# Nanobody substitutions against dihydrofolate reductase HdrB

The target is dihydrofolate reductase HdrB: MSGEELSGSETEGDAAVRFVLVAAVADNRVIGRDGTMPWHLPEDLKQFKRTTTGHPVVMGRKTYESIARQLGGPLPERHSVLLTTRDLDLPEGAEAVESVESAVAAAEDAADEMGVETVYVVGGATVYEQFLGRAAGLVLTELDAAHEGDTRFPEWDRGKWVETDRDDRDGFSFVTYERKQPAAADRGAEESDE

The starting nanobody, the first template, numbered like the target straight along the chain shown: QVQLVESGGGLVQAGGSLRLSCAASGFTVSDAIMAWYRQAPGKEREWVAAITIVLDLIRYADSVKGRFTISRDNAKNTVYLQMNSLKPEDTAVYYCNVAYNLIAPGNKPYWGQGTQVTVSA

The structures here are computed, and every effect on binding is a plausible guess by a structure prediction model, not a laboratory measurement.

## 1. M to R at position 34, G to A at position 106

Due to these two substitutions, the interaction was predicted to be undisturbed, and the template stayed as it was. In CDR1, M34 had only grazed target Q70, and R34 found no steady partner. In CDR3, G106 had lightly touched G35, T36, K62 and S66, whereas A106 lay against G35 and formed backbone-to-backbone hydrogen bonds with G35 and T36. Elsewhere, binder I33 lost its backbone hydrogen bond to Q70, which may have offset that gain.

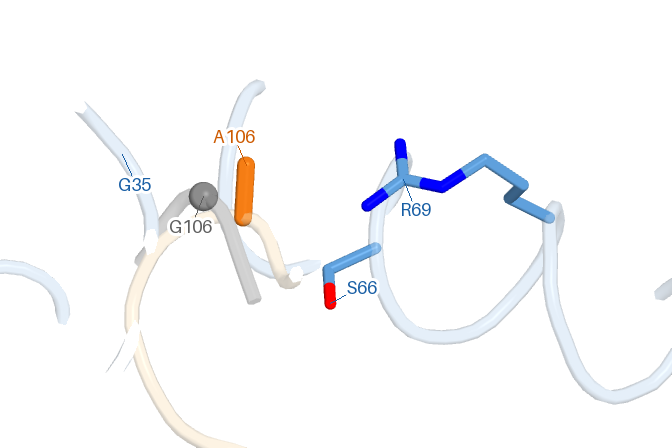
G to A at position 106, with the old side chain in gray, the new one in orange and target residues G35, S66 and R69 in blue. The close-ups each come from a single predicted structure, whose polar contacts are dashed; some don't hold up in repeat predictions, and the text doesn't count them.

## 2. R to Q at position 59, I to S at position 103

What happened to predicted binding with this pair was that it went down, and steeply, so the template was kept. In CDR2, the R59 side chain had hydrogen-bonded to the backbone of target L71 and P74. In CDR3, I103 had rested against F48 and V122. The mutant's modelled placement was too uncertain to say what Q59 or S103 touched. S is much smaller than I, so it probably filled the space beside F48 and V122 poorly, but the pair cannot be separated.

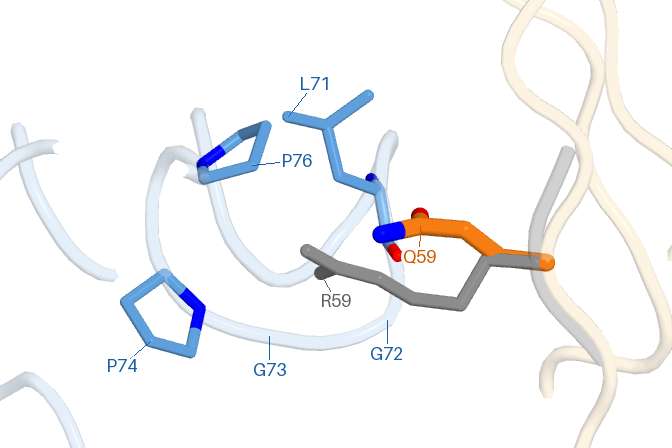
R to Q at position 59, laid onto the earlier design's pose, near target residues L71, G72, G73, P74 and P76.

## 3. V to F at position 54, L to V at position 102

Per the model, binding after this pair, relative to the template, moved sharply downward, and the template was retained. V54, in CDR2, had sat against target L45 and K46 with a backbone hydrogen bond to K49. F54 reached L45, K49, P76 and R78 but lost that bond. In CDR3, L102 had covered I67, Q70 and L71, while V102 met F48, I67 and L75 and gained a backbone bond to Q70. Backbone bonds from I33 to Q70 and from N107 to S66 vanished, as did K108's contact with T36. The bulkier F54 may have pushed its surroundings out of place.

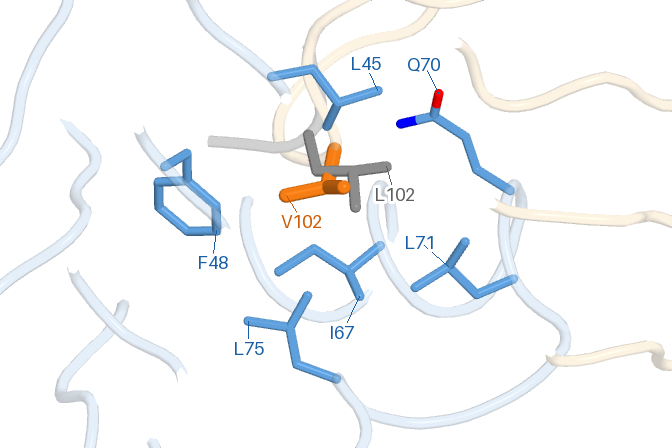
L to V at position 102, near target residues L45, F48, I67, Q70, L71 and L75.

## 4. Y to F at position 100, I to T at position 103

If we introduced this pair, what we would see, by prediction, was tighter binding, and the mutant became the new template. Both residues are in CDR3. Y100 had touched target H40 and P42, and F100 kept only H40. I103 had rested against F48 and V122, and T103 added T63. Binder L57 also gained L71, and P105 gained T151. T carries both a methyl and a hydroxyl group, which may suit a patch where greasy F48 and V122 meet polar T63. The two substitutions were not tested apart.

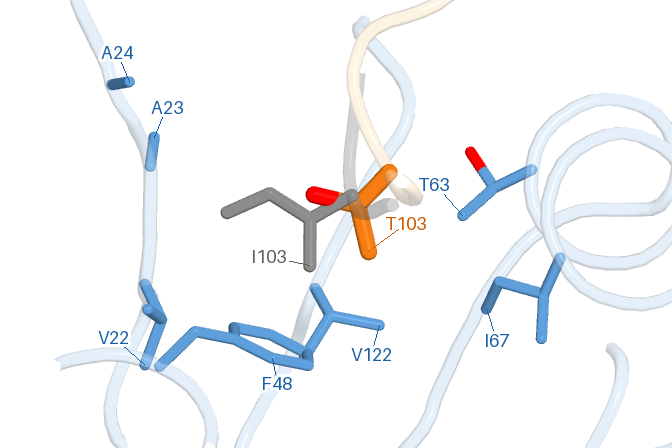
I to T at position 103, near target residues V22, A23, A24, F48, T63, I67 and V122.

## 5. L to I at position 55, N to S at position 101

I'd call this pair neutral for binding the target, as far as the model can predict, and the template did not change. In CDR2, L55 had lain against target K49; I55 did the same and added a backbone hydrogen bond to it. In CDR3, both N101 and S101 touched M37. K108 gained a backbone-to-backbone bond with G35, but contacts from L102 to Q70, T103 to V122 and Y110 to H40 were lost. I is as greasy as L and similar in size, which probably made that swap mild.

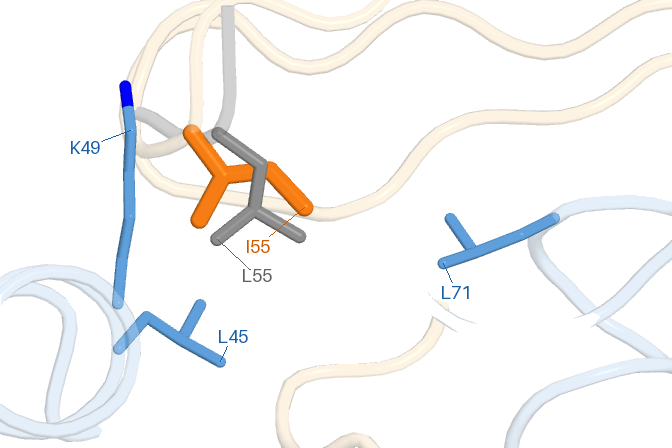
L to I at position 55, near target residues L45, K49 and L71.

## 6. D to P at position 31, I to F at position 33

Note on this CDR1 pair: predicted binding went down, and the template was kept. D31 had touched target P42, but P31 had no steady contact. I33 had rested against L45 and Q70 with a backbone hydrogen bond to Q70; F33 added L71 but lost the bond. V29 gained H40, while T103 lost V122 and Y110 lost H40. P is unusually rigid, so it may have disturbed the loop, though the contacts do not show which substitution mattered more.

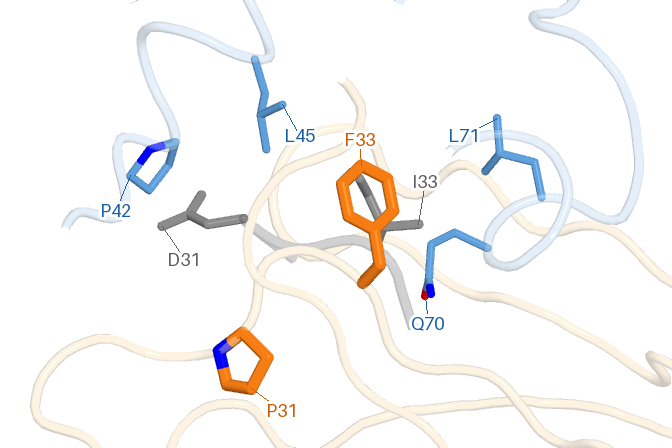
I to F at position 33 and D to P at position 31, near target residues P42, L45, Q70 and L71.

## 7. L to I at position 55, A to D at position 104

Due to this pair, the interaction was predicted to be undisturbed, and the template stayed in place. I55 kept K49, added target L45 and formed a backbone hydrogen bond to K49. In CDR3, A104 had touched only M37. The D104 side chain bonded to the backbone of T36 and M37, and its own backbone bonded to S66. D56 also formed a salt bridge with K49, and L102 a backbone-to-backbone bond with I67. Against this, L102 lost Q70, and P105 exchanged I31 and T151 for K62. These losses may have balanced the new polar contacts.

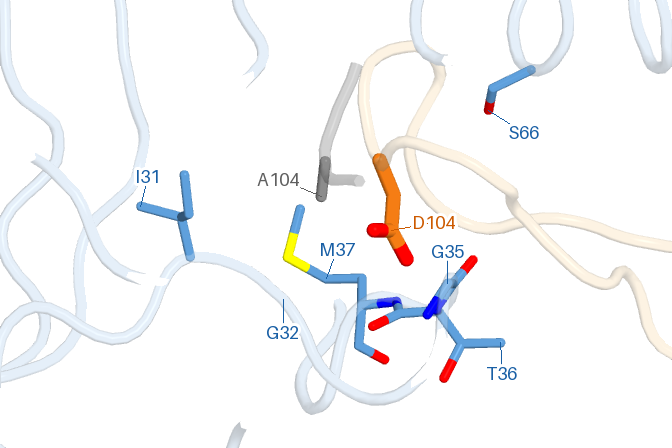
A to D at position 104, near target residues I31, G32, G35, T36, M37 and S66.

## 8. N to R at position 97, P to L at position 105

What happened to predicted binding with this CDR3 pair was that it went down, so the template was retained. The N97 side chain had hydrogen-bonded to target Q70, but R97 sat against R69, a residue of the same charge. P105 had touched I31 and T151, and L105 only brushed I31, G32 and M37. N101 and K108 gained backbone bonds to Q70 and G35, and L102 gained F48. Bonds to Q70 from the I33 backbone and the W47 side chain were lost, as was Y110's contact with H40. Repulsion between R97 and R69 probably contributed.

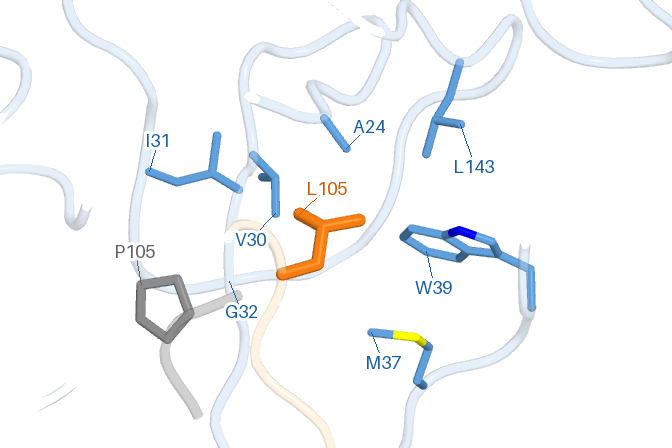
P to L at position 105, with the old binder laid onto the new pose, near target residues A24, V30, I31, G32, M37, W39 and L143.

## 9. N to H at position 97, K to L at position 108

Per the model, binding after this CDR3 pair, relative to the template, moved downward, and the template was kept. N97 had hydrogen-bonded to target Q70 through its side chain, while H97 had no steady contact. K108 had rested against G35, and L108 merely grazed T36. I33 lost its backbone bond to Q70, T103 lost V122 and P105 lost I31. Nothing was gained in return, so the accumulated losses may explain the drop, without showing which substitution caused it.

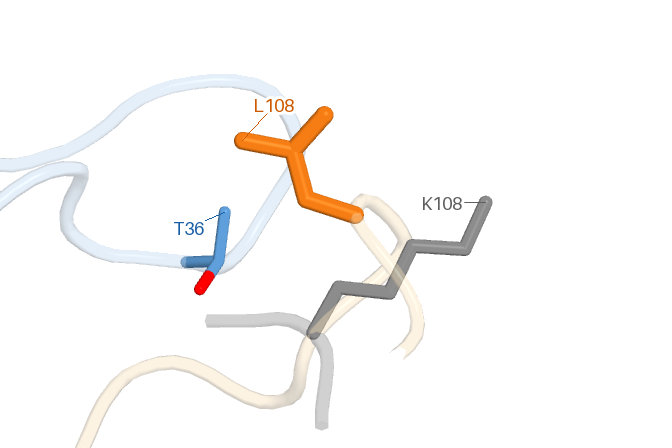
K to L at position 108, with the old binder laid onto the new pose, near target residue T36.

## 10. M to I at position 34, D to G at position 56

If we introduced this pair, what we would see, by prediction, was steady binding, and the template did not change. In CDR1, both M34 and I34 only skimmed target Q70. In CDR2, both D56 and G56 only skimmed K49. The one notable loss was Y110's contact with H40. With so little contact at either position, there was probably little to gain or lose.

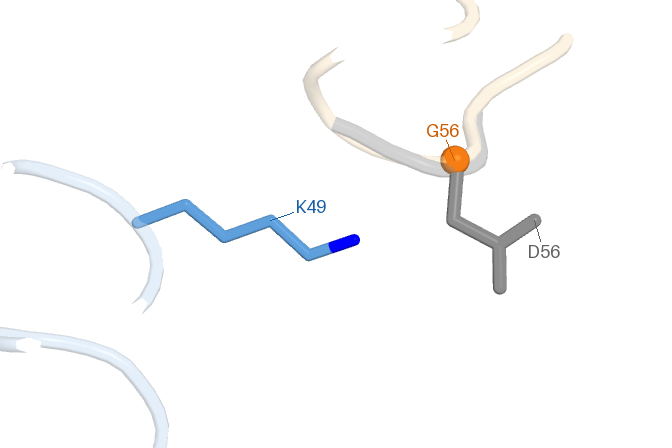
D to G at position 56, near target residue K49.

## 11. A to L at position 35, T to S at position 103

I'd call this pair a loser for binding the target, going by the prediction, and the template was kept. In CDR1, A35 had only brushed target Q70, and L35 lay firmly against it. In CDR3, T103 had rested against F48, T63 and V122, while S103 just grazed M37 and V122. L55 gained L45, and A104 gained a backbone hydrogen bond to S66. I33 lost its packing and backbone bond to Q70, and N97 lost its side-chain bond there. S lacks T's methyl group, so it probably packed less well.

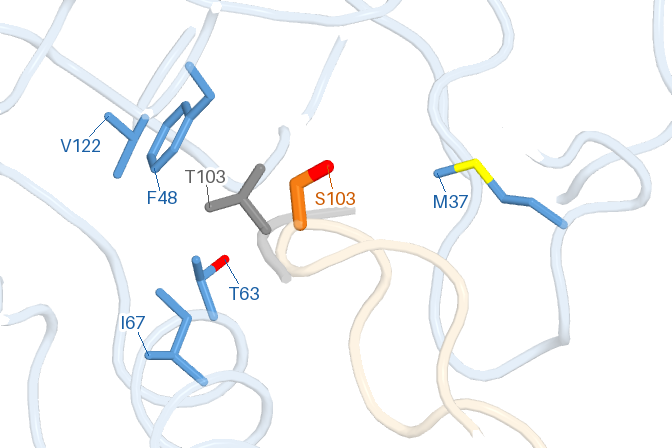
T to S at position 103, near target residues M37, F48, T63, I67 and V122.

## 12. R to S at position 59, G to A at position 106

Note on this pair: predicted binding went down, and the template stayed. The R59 side chain had hydrogen-bonded to the backbone of target L71, G73 and P74, whereas S59 kept only L71. G106 had grazed R33, D34, G35 and T36; A106 rested against R33 and formed a backbone-to-backbone bond with G35. N101 gained a backbone bond to Q70, but I33 and N97 lost their bonds to Q70, and L102 lost I67. S is far shorter than R, which probably explains its reduced reach.

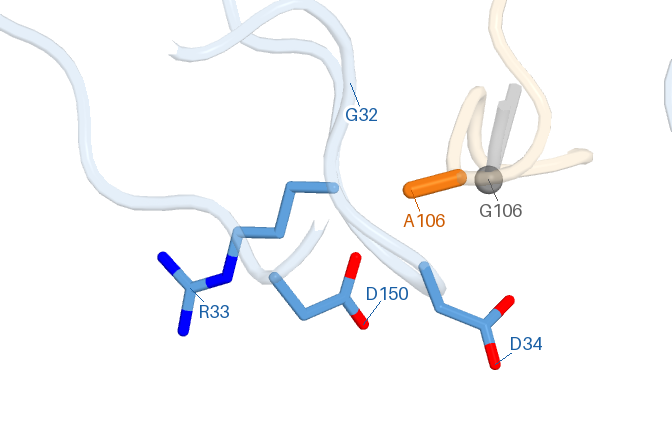
G to A at position 106, near target residues G32, R33, D34 and D150.

## 13. T to V at position 52, A to G at position 99

Due to this pair, the interaction was predicted to be reinforced, and the mutant became the new template. In CDR2, T52 had no steady contact, and V52 lightly touched target L71. In CDR3, A99 had rested against Q70, which G99 only grazed. L55 gained L45 and a backbone hydrogen bond to K49, and N101 gained one to Q70. Bonds disappeared from the I33 backbone and N97 side chain to Q70, and from the R59 side chain to L71's backbone. V is greasier than T and may suit L71 better, but the mixed contacts do not fully explain the gain.

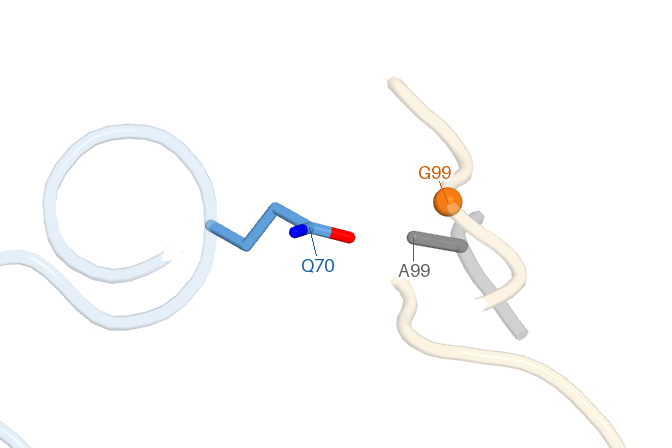
A to G at position 99, near target residue Q70.

## 14. A to D at position 104, N to Q at position 107

What happened to predicted binding with this CDR3 pair was that it stayed put, as did the template. A104 had touched target T36; D104 touched M37 instead, and both made a backbone hydrogen bond to S66. N107 had bonded through its backbone to G35 and R69, but Q107 only skimmed R33, S66, R69 and Q70. T103 lost its backbone bond to T63. The contacts do not explain why these losses carried no predicted cost.

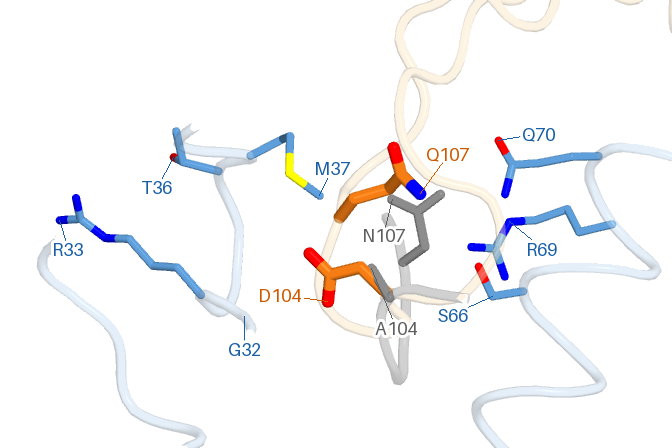
N to Q at position 107 and A to D at position 104, near target residues G32, R33, T36, M37, S66, R69 and Q70.

## 15. L to P at position 55, A to V at position 104

Per the model, binding after this pair, relative to the template, moved sharply downward, and the template was retained. L55 had lain against target L45 and K49 with a backbone hydrogen bond to K49, while P55 barely reached K49. V104 kept A104's contact with T36 and backbone bond to S66, and added M37. R59 regained a side-chain bond to L71's backbone. Losing L's long greasy side chain at position 55 probably hurt, although V104 was never tested alone.

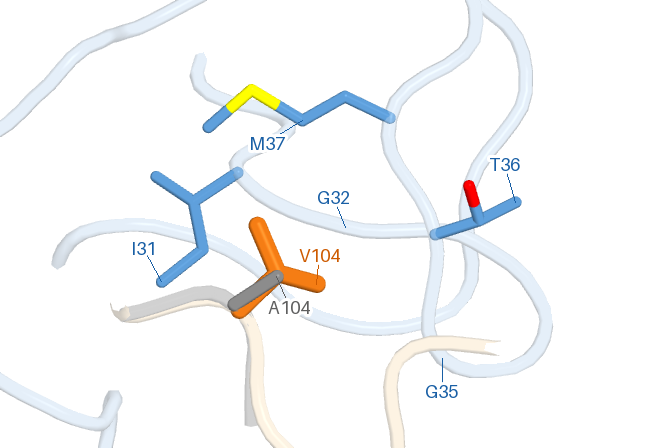
A to V at position 104, near target residues I31, G32, G35, T36 and M37.

## 16. N to F at position 101, T to N at position 103

If we introduced this CDR3 pair, what we would see, by prediction, was looser binding, so the template was kept. N101 had touched target M37; F101 added A24, W39 and L41, and both kept a backbone hydrogen bond to Q70. T103 had rested against F48, T63, I67 and V122 with a backbone bond to T63. N103 kept only F48, plus a side-chain bond to V122's backbone. N107 gained M37, but backbone bonds from L102 to I67 and A104 to S66 were lost. N is more polar than T and probably suited this partly greasy patch less.

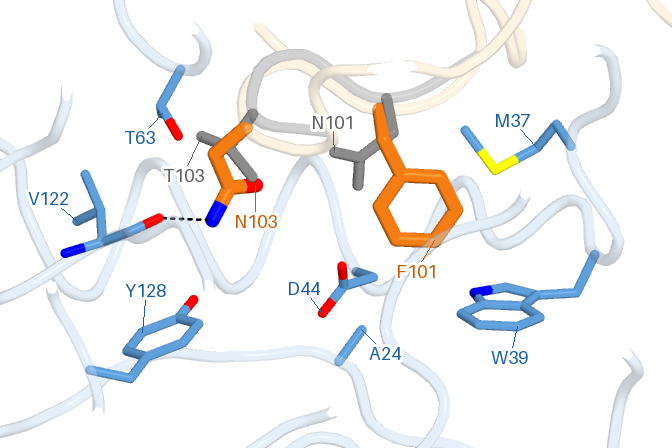
N to F at position 101 and T to N at position 103, near target residues A24, M37, W39, D44, T63, V122 and Y128.

## 17. L to F at position 55, L to E at position 57

I'd call this CDR2 pair a loser for binding the target, and by a large predicted margin; the template was kept. F55 preserved L55's contacts with target L45 and K49, including the backbone hydrogen bond to K49. L57 had rested against L71, but E57 only grazed P76. P105 gained T151, and A104 lost its backbone bond to S66. A charged E is a poor match for greasy L71, a likely contributor to the drop.

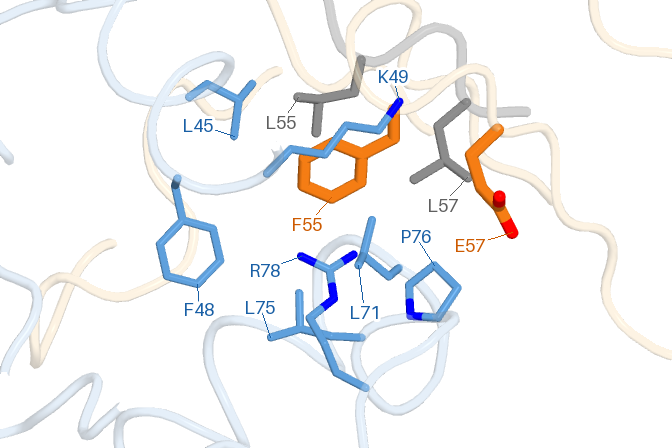
L to F at position 55 and L to E at position 57, near target residues L45, F48, K49, L71, L75, P76 and R78.

## 18. D to S at position 31, T to R at position 103

Note on this pair: predicted binding stayed put, and the template did not change. Both D31 and S31 touched target P42. The R103 side chain formed a salt bridge with D44 and hydrogen bonds to Y128 and the backbone of V22 and V122. It kept F48, T63 and V122 but lost I67 and the backbone bond to T63. P109 also lost R69. The favorable charge pairing with D44 may simply have been offset by these losses.

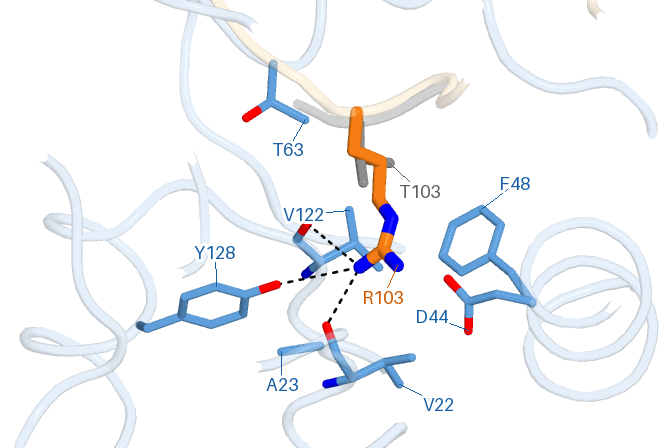
T to R at position 103, near target residues V22, A23, D44, F48, T63, V122 and Y128.

## The best design and what this target wants

The best design overall was the template carrying F100, T103, V52 and G99, predicted to bind far better than the starting nanobody: QVQLVESGGGLVQAGGSLRLSCAASGFTVSDAIMAWYRQAPGKEREWVAAIVIVLDLIRYADSVKGRFTISRDNAKNTVYLQMNSLKPEDTAVYYCNVGFNLTAPGNKPYWGQGTQVTVSA

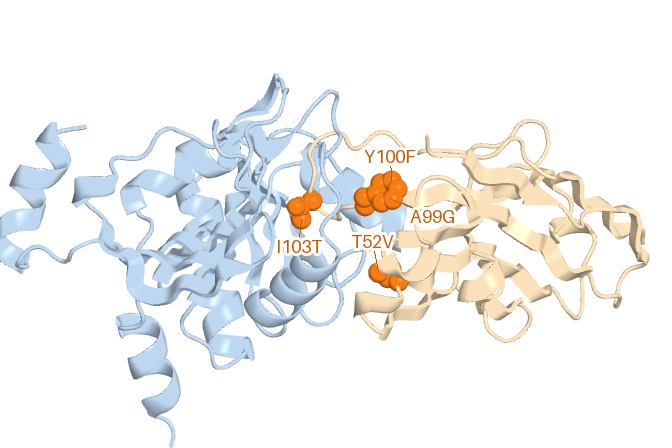
The whole final complex, with the target in pale blue, the binder in pale orange and the side chains that differ from the start as orange spheres.

The predictions favor a greasy CDR2 surface against target L45, K49 and L71. Position 55 accepted I in two neutral pairs, whereas P appeared in a sharply losing one. L is the safer choice at 57, where E accompanied a large drop. R59 is worth keeping for its side-chain bonds to the target's backbone, since both pairs that replaced it lost.

In CDR3, T is favored at position 103, beside target F48, T63 and V122. Both pairs with S and the one with N fell, while R held level by finding D44. L102 should probably stay, though V was tested only alongside another change. Position 104 tolerated D twice.

Near target R69, added positive charge looks unwise, as R97 suggests. N97's bond to Q70 seems helpful but not essential, because the best design lacks it. Positions 34 and 56 touch little and offer little. Nearly every mutant combined two substitutions, so these preferences are leads to test one at a time.